The target was an iron-sulfur cluster biosynthesis family protein from Anaerobacillus, possibly a single domain of it.

Target sequence: MQITFSIDAQNYLNGLINKDEIFVLFYDTEDCGCAVNGIPLLNIELESSKGDLVKIDTNAFELYMFKKDMIFFDDDMRIHYENNQLRLSSDFQIYTPNLAVRRMERH

Starting nanobody, numbered sequentially along the chain: EVQLVESGGGLVQAGGSLRLSCAASGSTGNIRNRGWYRQAPGKQRVVVASIDSDGDKEYSNSVKGRFTISRDNAKNTVYLQMNSLKPEDTAVYYCWLKGYNGEIYWGQGTQVTVSS

Co-folded model of the target and the binder:
């Protein structure tokens, strides 16, 4: 599994992330209280939070995922920055045209 | 250990050109991608150009059409041709290299100063 960031996505995210922080891509099914499929989001976390998370190969950033969430994503994904928004996609689908970036405490 | 050495920086007037070089030495292994970023004093770093293992090139919107990245695999060197330089291009330019092992290597930087 790999994720490729466009240059404009990298420059946008570099303005948000600090040293000692990592990205975690996860599939939020429970936190929204929804009965439908969850929503992918990109969480900024302390490096110390990486614990038993799975490191994902990227052309930039340290990025991690829960192993349980990997089933929701294709093997090759892209994050682009267009129209002041991040888009998460693969060759097969667009997961979201507006990937949220947050600093939420998770469990 | 991999070492990256930049060269080609300097002082140039607006509208001028410079060509940066970045030679890699040591055991680089399989290279995923490499490129250039720049940082002006008090500002965040900005990635300006990259080239991947397939030779596909990408540029930031601020330099697209003015800068050209290229590589010479035999010399393990990446270049940045900078044309139509503007005062806002003034920064320290760093090359970088990312291997498939997940490691990222950075150069020491070369100063580019564009006077009006």
């Amino acid at each position: 599994m790999q994720i490729t960031f466009s240059i404009d996505a990298q420059n946008y995210l570099n303005g948000l992330i600090n040293k000692d922080e990592i990205f975690v891509l996860f599939y939020d099914t429970e936190d929204c209280g929804c009965a439908v499929n969850g929503i992918p989001l990109l969480n900024i976390e302390l490096e110390s939070s990486k614990g038993d998370l799975v490191k994902i190969d990227t052309n930039a950033f340290e990025l991690y995922m829960f192993k349980k969430d990997m089933i929701f994503f294709d093997d090759d994904m892209r994050i682009h920055y267009e129209n002041n928004q991040l888009r998460l996609s693969s060759d097969f689908q667009i997961y979201t045209p507006n990937l949220a970036v947050r600093r939420m405490e998770r469990h | 250990e991999v070492q990256l050495v930049e060269s080609g920086g300097g002082l140039v007037q607006a509208g001028g050109s410079l060509r940066l070089s970045c030679a890699a030495s040591g055991s680089t292994g399989n290279i995923r991608n490499r490129g250039w970023y720049r940082q002006a004093p008090g500002k965040q770093r900005v990635v300006v150009a990259s080239i991947d293992s397939d030779g596909d090139k990408e540029y930031s919107n601020s330099v697209k059409g003015r800068f050209t990245i290229s590589r010479d695999n035999a010399k393990n060197t990446v270049y940045l041709q900078m044309n139509s330089l503007k005062p806002e291009d003034t920064a320290v330019y760093y090359c970088w290299l990312k291997g498939y092992n997940g490691e990222i290597y950075w150069g020491q930087g070369t100063q580019v100063t564009v006077s009006s």

Every structure and effect on binding described here was predicted by computer, and none was measured.

Introduced into the starting nanobody, E58->D in CDR2 produced a predicted gain in binding. The glutamate had rested against target S6 and I7 and hydrogen-bonded to the I7 backbone. Aspartate gave up S6 but kept both I7 contacts, while binder N61 added a backbone hydrogen bond to target D8. The shorter side chain may have let the binder sit closer to this helix. This design became the current lead.

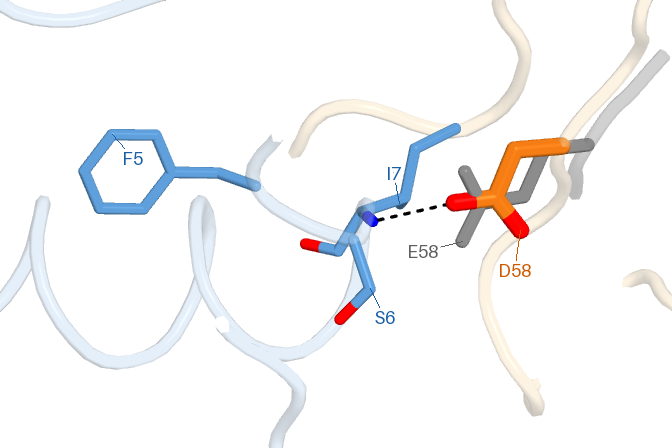
E58->D beside target F5, S6 and I7, with the old side chain in gray, the new one in orange and target residues in blue. Dashes in these pictures mark polar contacts in a single prediction; the text follows the consensus of the predictions, so the two can differ.

With S50->Y and D58->E in CDR2 and K98->L in CDR3, the binder was expected to bind far worse, and the changes were dropped. No reliable pose emerged. Leucine could not replace the lysine's hydrogen bonds to the backbone of target T58 and A60, and tyrosine may have crowded target I7, but neither effect was tested alone.

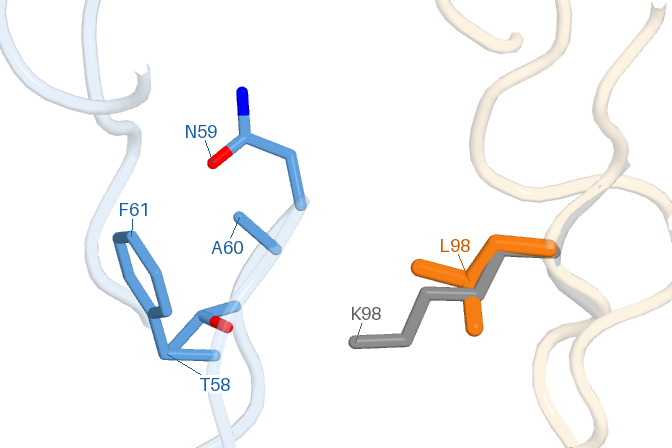
K98->L, laid onto the earlier design's pose, near target T58, N59, A60 and F61.

The variant carrying Y59->F in CDR2 and K98->R and N101->G in CDR3 was predicted to bind more tightly than the current lead, and replaced it. Binder R98 hydrogen-bonded to the backbone of target N59 and A60 and lay against both, plausibly because arginine offers a broad array of donors to a loop's carbonyls. F59 only grazed target I7, as the tyrosine had, and G101 came just within reach of target K55. The gain belonged to the set as a whole.

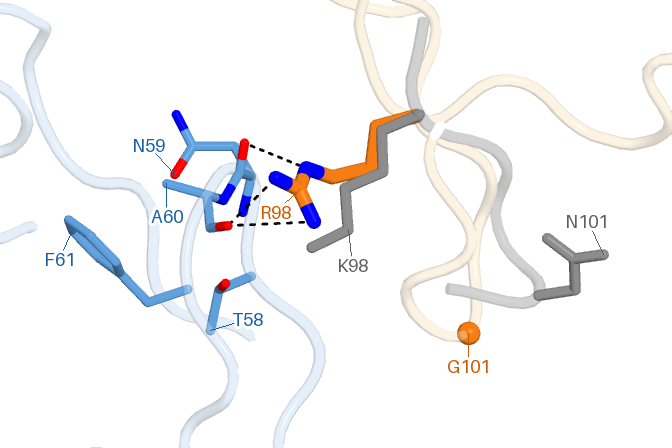
K98->R and N101->G, with target T58, N59, A60 and F61.

Added to the current lead, I104->T in CDR3 improved predicted binding and was carried forward. Neither side chain held a contact with the target, yet hydrogen bonds appeared elsewhere: from binder R32 to the target I3 backbone, from R98 to the target T58 backbone, and from the G101 backbone to target D57. The effect was presumably indirect, perhaps through the shape of CDR3.

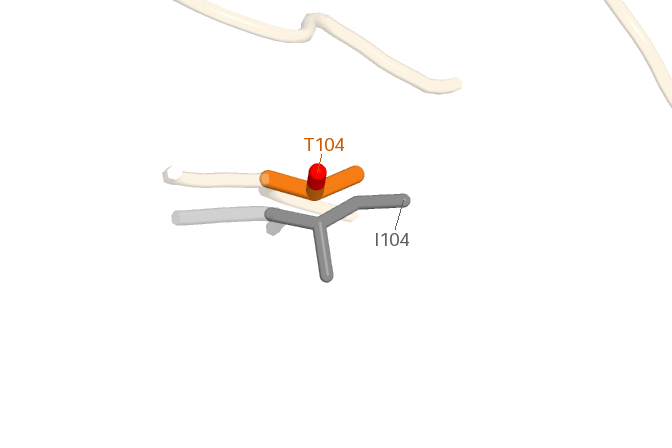
I104->T, with no target residue close enough to draw.

When K57->T was made in CDR2, the binder was expected to bind about equally well, so the current lead stayed. This binder position had no lasting target contact with either residue, which probably explained its tolerance.

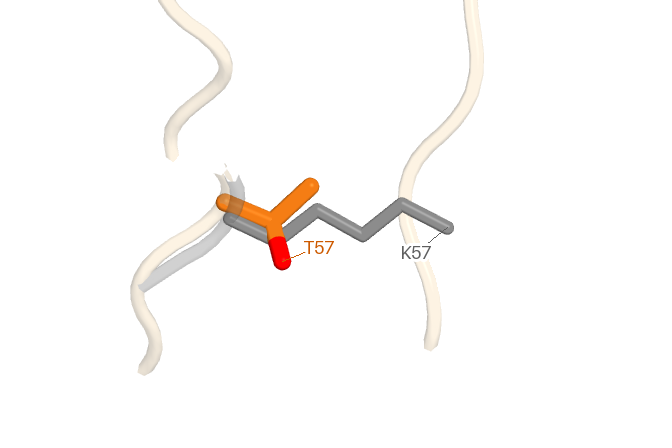
K57->T, with no target residue near enough to show.

The R98->K variant was predicted to bind less tightly than the current lead and was set aside. Lysine still lay against target N59 but lost the arginine's hydrogen bond to the T58 backbone and its contact with A60. The bond from binder G101 to target D57 also went. Since both residues are positive, the difference pointed to arginine's reach and flat guanidinium group.

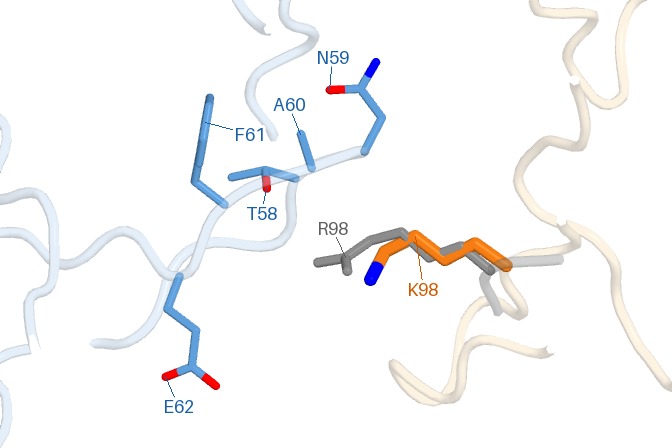
R98->K beside the target loop from T58 to E62.

Introduced together, N33->T in CDR1 and G101->S and G102->L in CDR3 produced no net change in predicted binding and were not kept. L102 spread across target N59, A60, F61 and E62, where glycine had only brushed D57. However, T33 lost its hold on target N59, S101 lost the bond to target D57, and binder R32 let go of target Q2, I3 and T4. The new packing may have offset those losses.

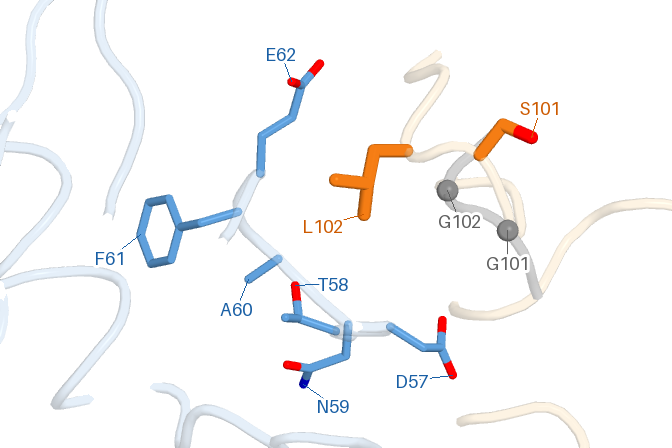
G102->L and G101->S along the target loop from D57 to E62.

With R98->I, Y100->W and G101->D in CDR3, binding was expected to be far worse, and the current lead was retained. The model found no dependable placement for the binder. Isoleucine had no side-chain donor for the target T58 backbone, and aspartate would have brought a negative charge near target D57. Both were plausible causes, and the tryptophan's own effect could not be read.

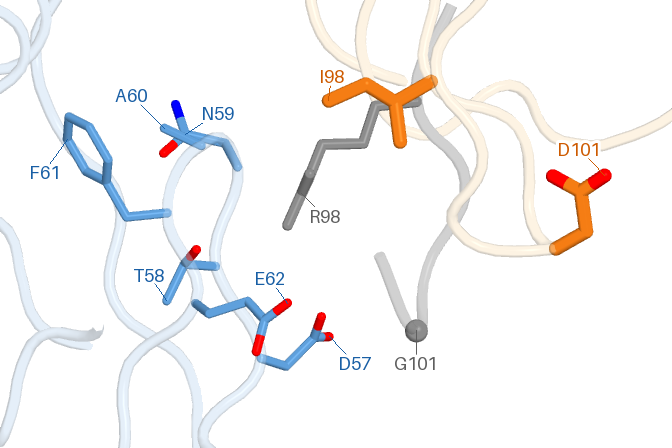
R98->I and G101->D, with target residues D57 through E62.

The Y100->F variant was predicted to bind about as tightly as the current lead and was not adopted. Tyrosine had lightly touched target Q2 and D57, and phenylalanine still brushed D57. The hydroxyl apparently contributed little.

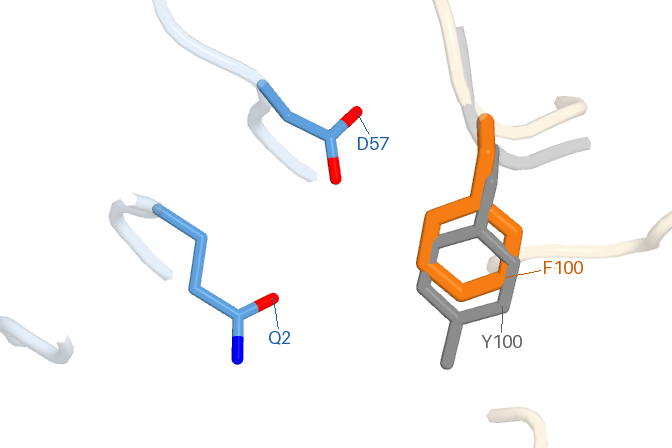
Y100->F near target Q2 and D57.

Placed in CDR1 of the current lead, G29->F left predicted binding essentially unchanged and was not carried forward. Like the glycine, the ring found no regular partner on the target. Binder R32 lost its hydrogen bond to target T4, and G101 its bond to target D57, suggesting that neither was essential.

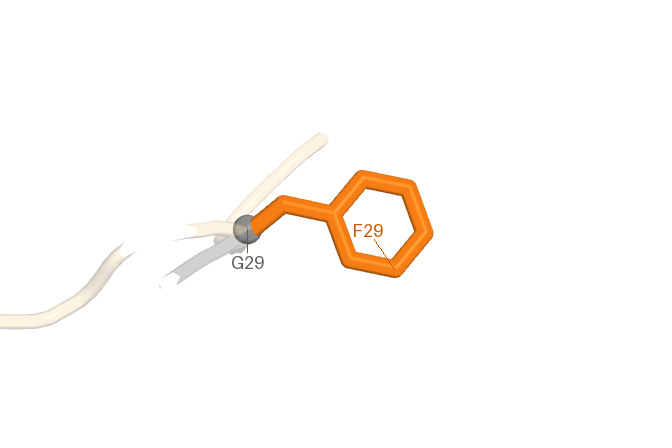
G29->F, with no target residue in drawing range.

When R98->N was made, the binder was expected to bind far worse, and arginine was kept. Asparagine only skimmed target T58 and N59, without the backbone hydrogen bond or the packing on A60. Binder R32 also lost its bonds to target I3 and T4, and G101 its bond to target D57. A short, neutral donor seemed unable to anchor the loop, and the cost exceeded that of lysine.

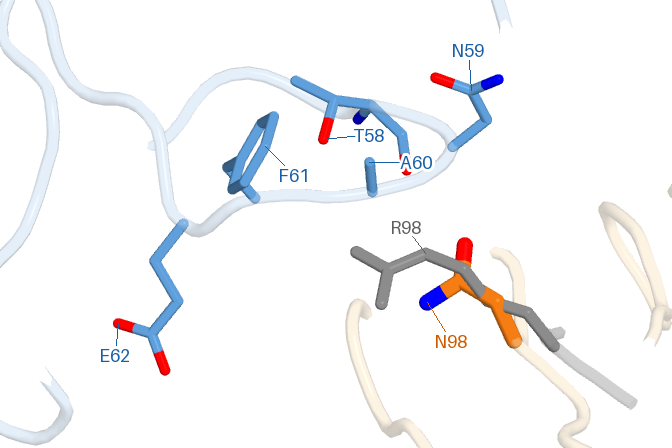
R98->N facing target T58, N59, A60, F61 and E62.

The variant combining R32->N in CDR1 with S50->R and D58->E in CDR2 was predicted to bind much less tightly than the current lead and was discarded. Binder R32 had linked the target's first strand to its loop, hydrogen-bonding to Q2, I3, T4 and T58 and forming a salt bridge with D57. Asparagine merely brushed the loop. R50 hydrogen-bonded to the target F5 backbone and Q10, and E58 regained target S6, but binder N61 lost its bonds to target D8 and G101 its bond to target D57. The additions near the helix evidently did not cover the losses.

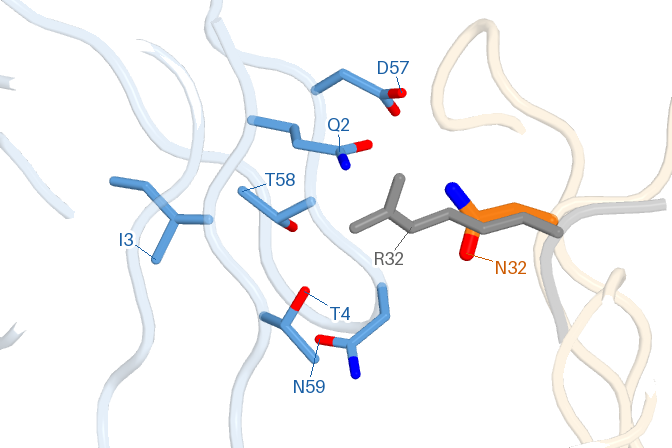
R32->N, with target Q2, I3, T4, D57, T58 and N59.

Introduced into the current lead, F59->W, Y100->P and G101->K produced a large predicted loss in binding and were dropped. W59 still only grazed target I7. Neither P100 nor K101 stayed in contact with the target, even though lysine might have paired with its D57, and binder R32 came away from target Q2, I3 and T4. Proline and the loss of a flexible glycine may have reshaped CDR3, though the changes were not separated.

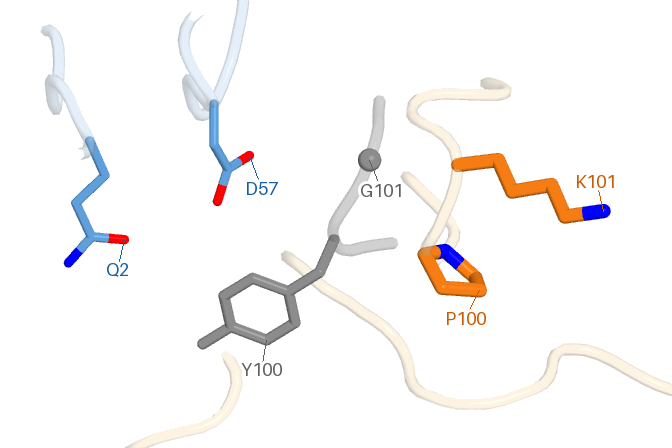
G101->K and Y100->P near target Q2 and D57.

With F59->S alone, the binder was expected to bind about as well as before, and the current lead stood. Phenylalanine had been at the fringe of target I7 and D8, and serine remained at the fringe of I7. An aromatic ring seemed unnecessary here.

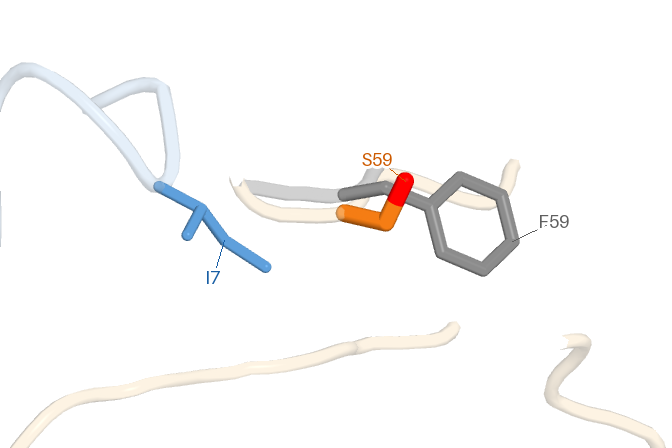
F59->S beside target I7.

The R32->T variant was predicted to bind less tightly than the current lead and was not kept. Threonine held no target contact, giving up the salt bridge to D57 and the hydrogen bonds to strand and loop. Binder N33 also stopped packing on target N59, and G101 lost its bond to target D57. This single change supported the need for a long, positive side chain at binder position 32.

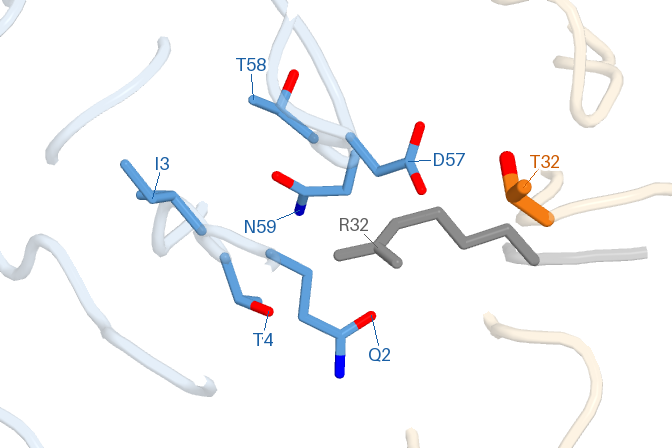
R32->T between target Q2, I3 and T4 and target D57, T58 and N59.

Made together, S50->F, F59->I and G101->H caused a large drop in predicted binding, leaving the current lead in place. F50 pressed against target I7, which serine had only grazed, and I59 stayed marginal. H101 traded the bond to target D57 for a faint touch on K55. Binder R32 lost its bond to the target I3 backbone, and the N61 backbone its bond to target D8. Bulk at binder position 50 or 101 may have nudged the binder out of place.

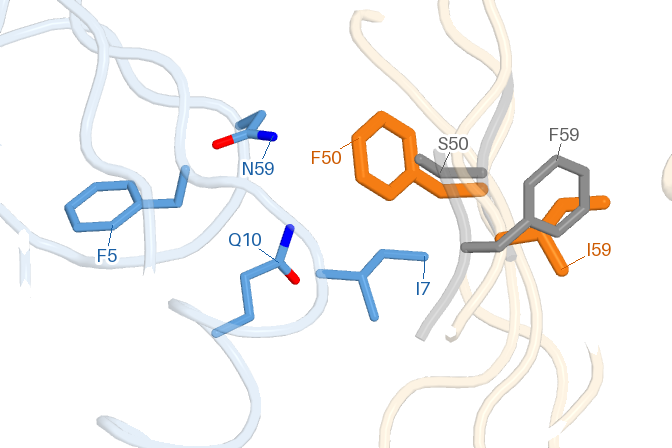
S50->F and F59->I, with target F5, I7, Q10 and N59.

When N33->V in CDR1 and G99->K and Y100->W in CDR3 were made, the binder was expected to bind better, and this design became the current lead. V33 lost the hydrogen bond to the target N59 backbone but still packed on that residue. W100 lay against target Q2 and D57, which the smaller tyrosine had only brushed, while K99 made no stable contact. Binder R98 gained a salt bridge with target E62, and R32 exchanged a backbone bond at target T58 for one at D57. No single change could be credited. Tryptophan's earlier appearance, alongside R98->I and G101->D, suggested that it depended on its neighbors.

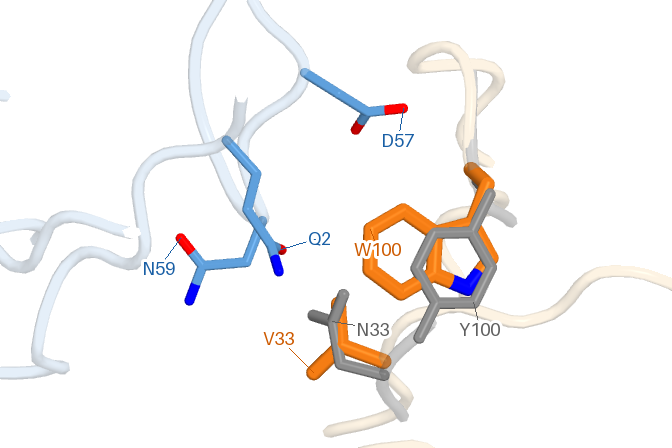
Y100->W and N33->V, with target Q2, D57 and N59.

That design was the best overall, with a confidently modelled interface and far better predicted binding than the start. It carried N33->V, E58->D, Y59->F, K98->R, G99->K, Y100->W, N101->G and I104->T.

Final sequence: EVQLVESGGGLVQAGGSLRLSCAASGSTGNIRVRGWYRQAPGKQRVVVASIDSDGDKDFSNSVKGRFTISRDNAKNTVYLQMNSLKPEDTAVYYCWLRKWGGETYWGQGTQVTVSS

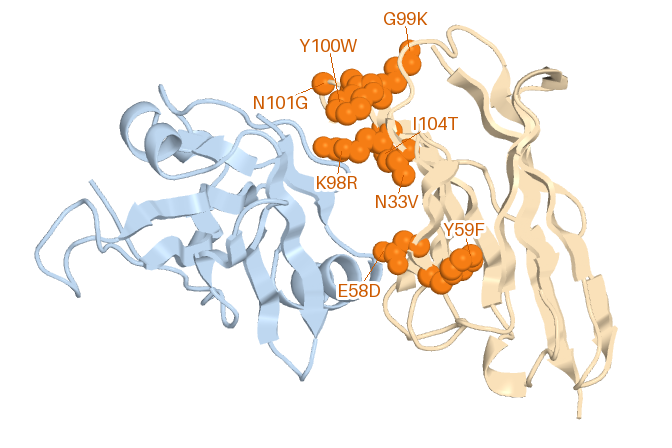
The final complex, with the target in pale blue, the binder in pale orange and side chains that differ from the start as orange spheres.

Against this target, the predictions favored arginine at binder positions 32 and 98. R32 joined the target's Q2 to T4 strand to D57, while R98 hydrogen-bonded to the backbone of the neighboring loop and reached E62. Every design that replaced either arginine fared worse. At the target helix, the predictions favored a short acidic residue at binder position 58 against I7, with framework V47 contacting target I7 and N11 and framework N61 bonding to target D8.

With less certainty, they favored a large aromatic at binder position 100 over target Q2 and D57, a compact side chain at 33 against target N59, and glycine at 101. Threonine at 104 was preferred despite making no direct contact, and binder positions 29, 57 and 59 each tolerated a single change. Bulky residues at 50, large or charged ones at 101 and proline at 100 looked best avoided, although each was tried only alongside other changes.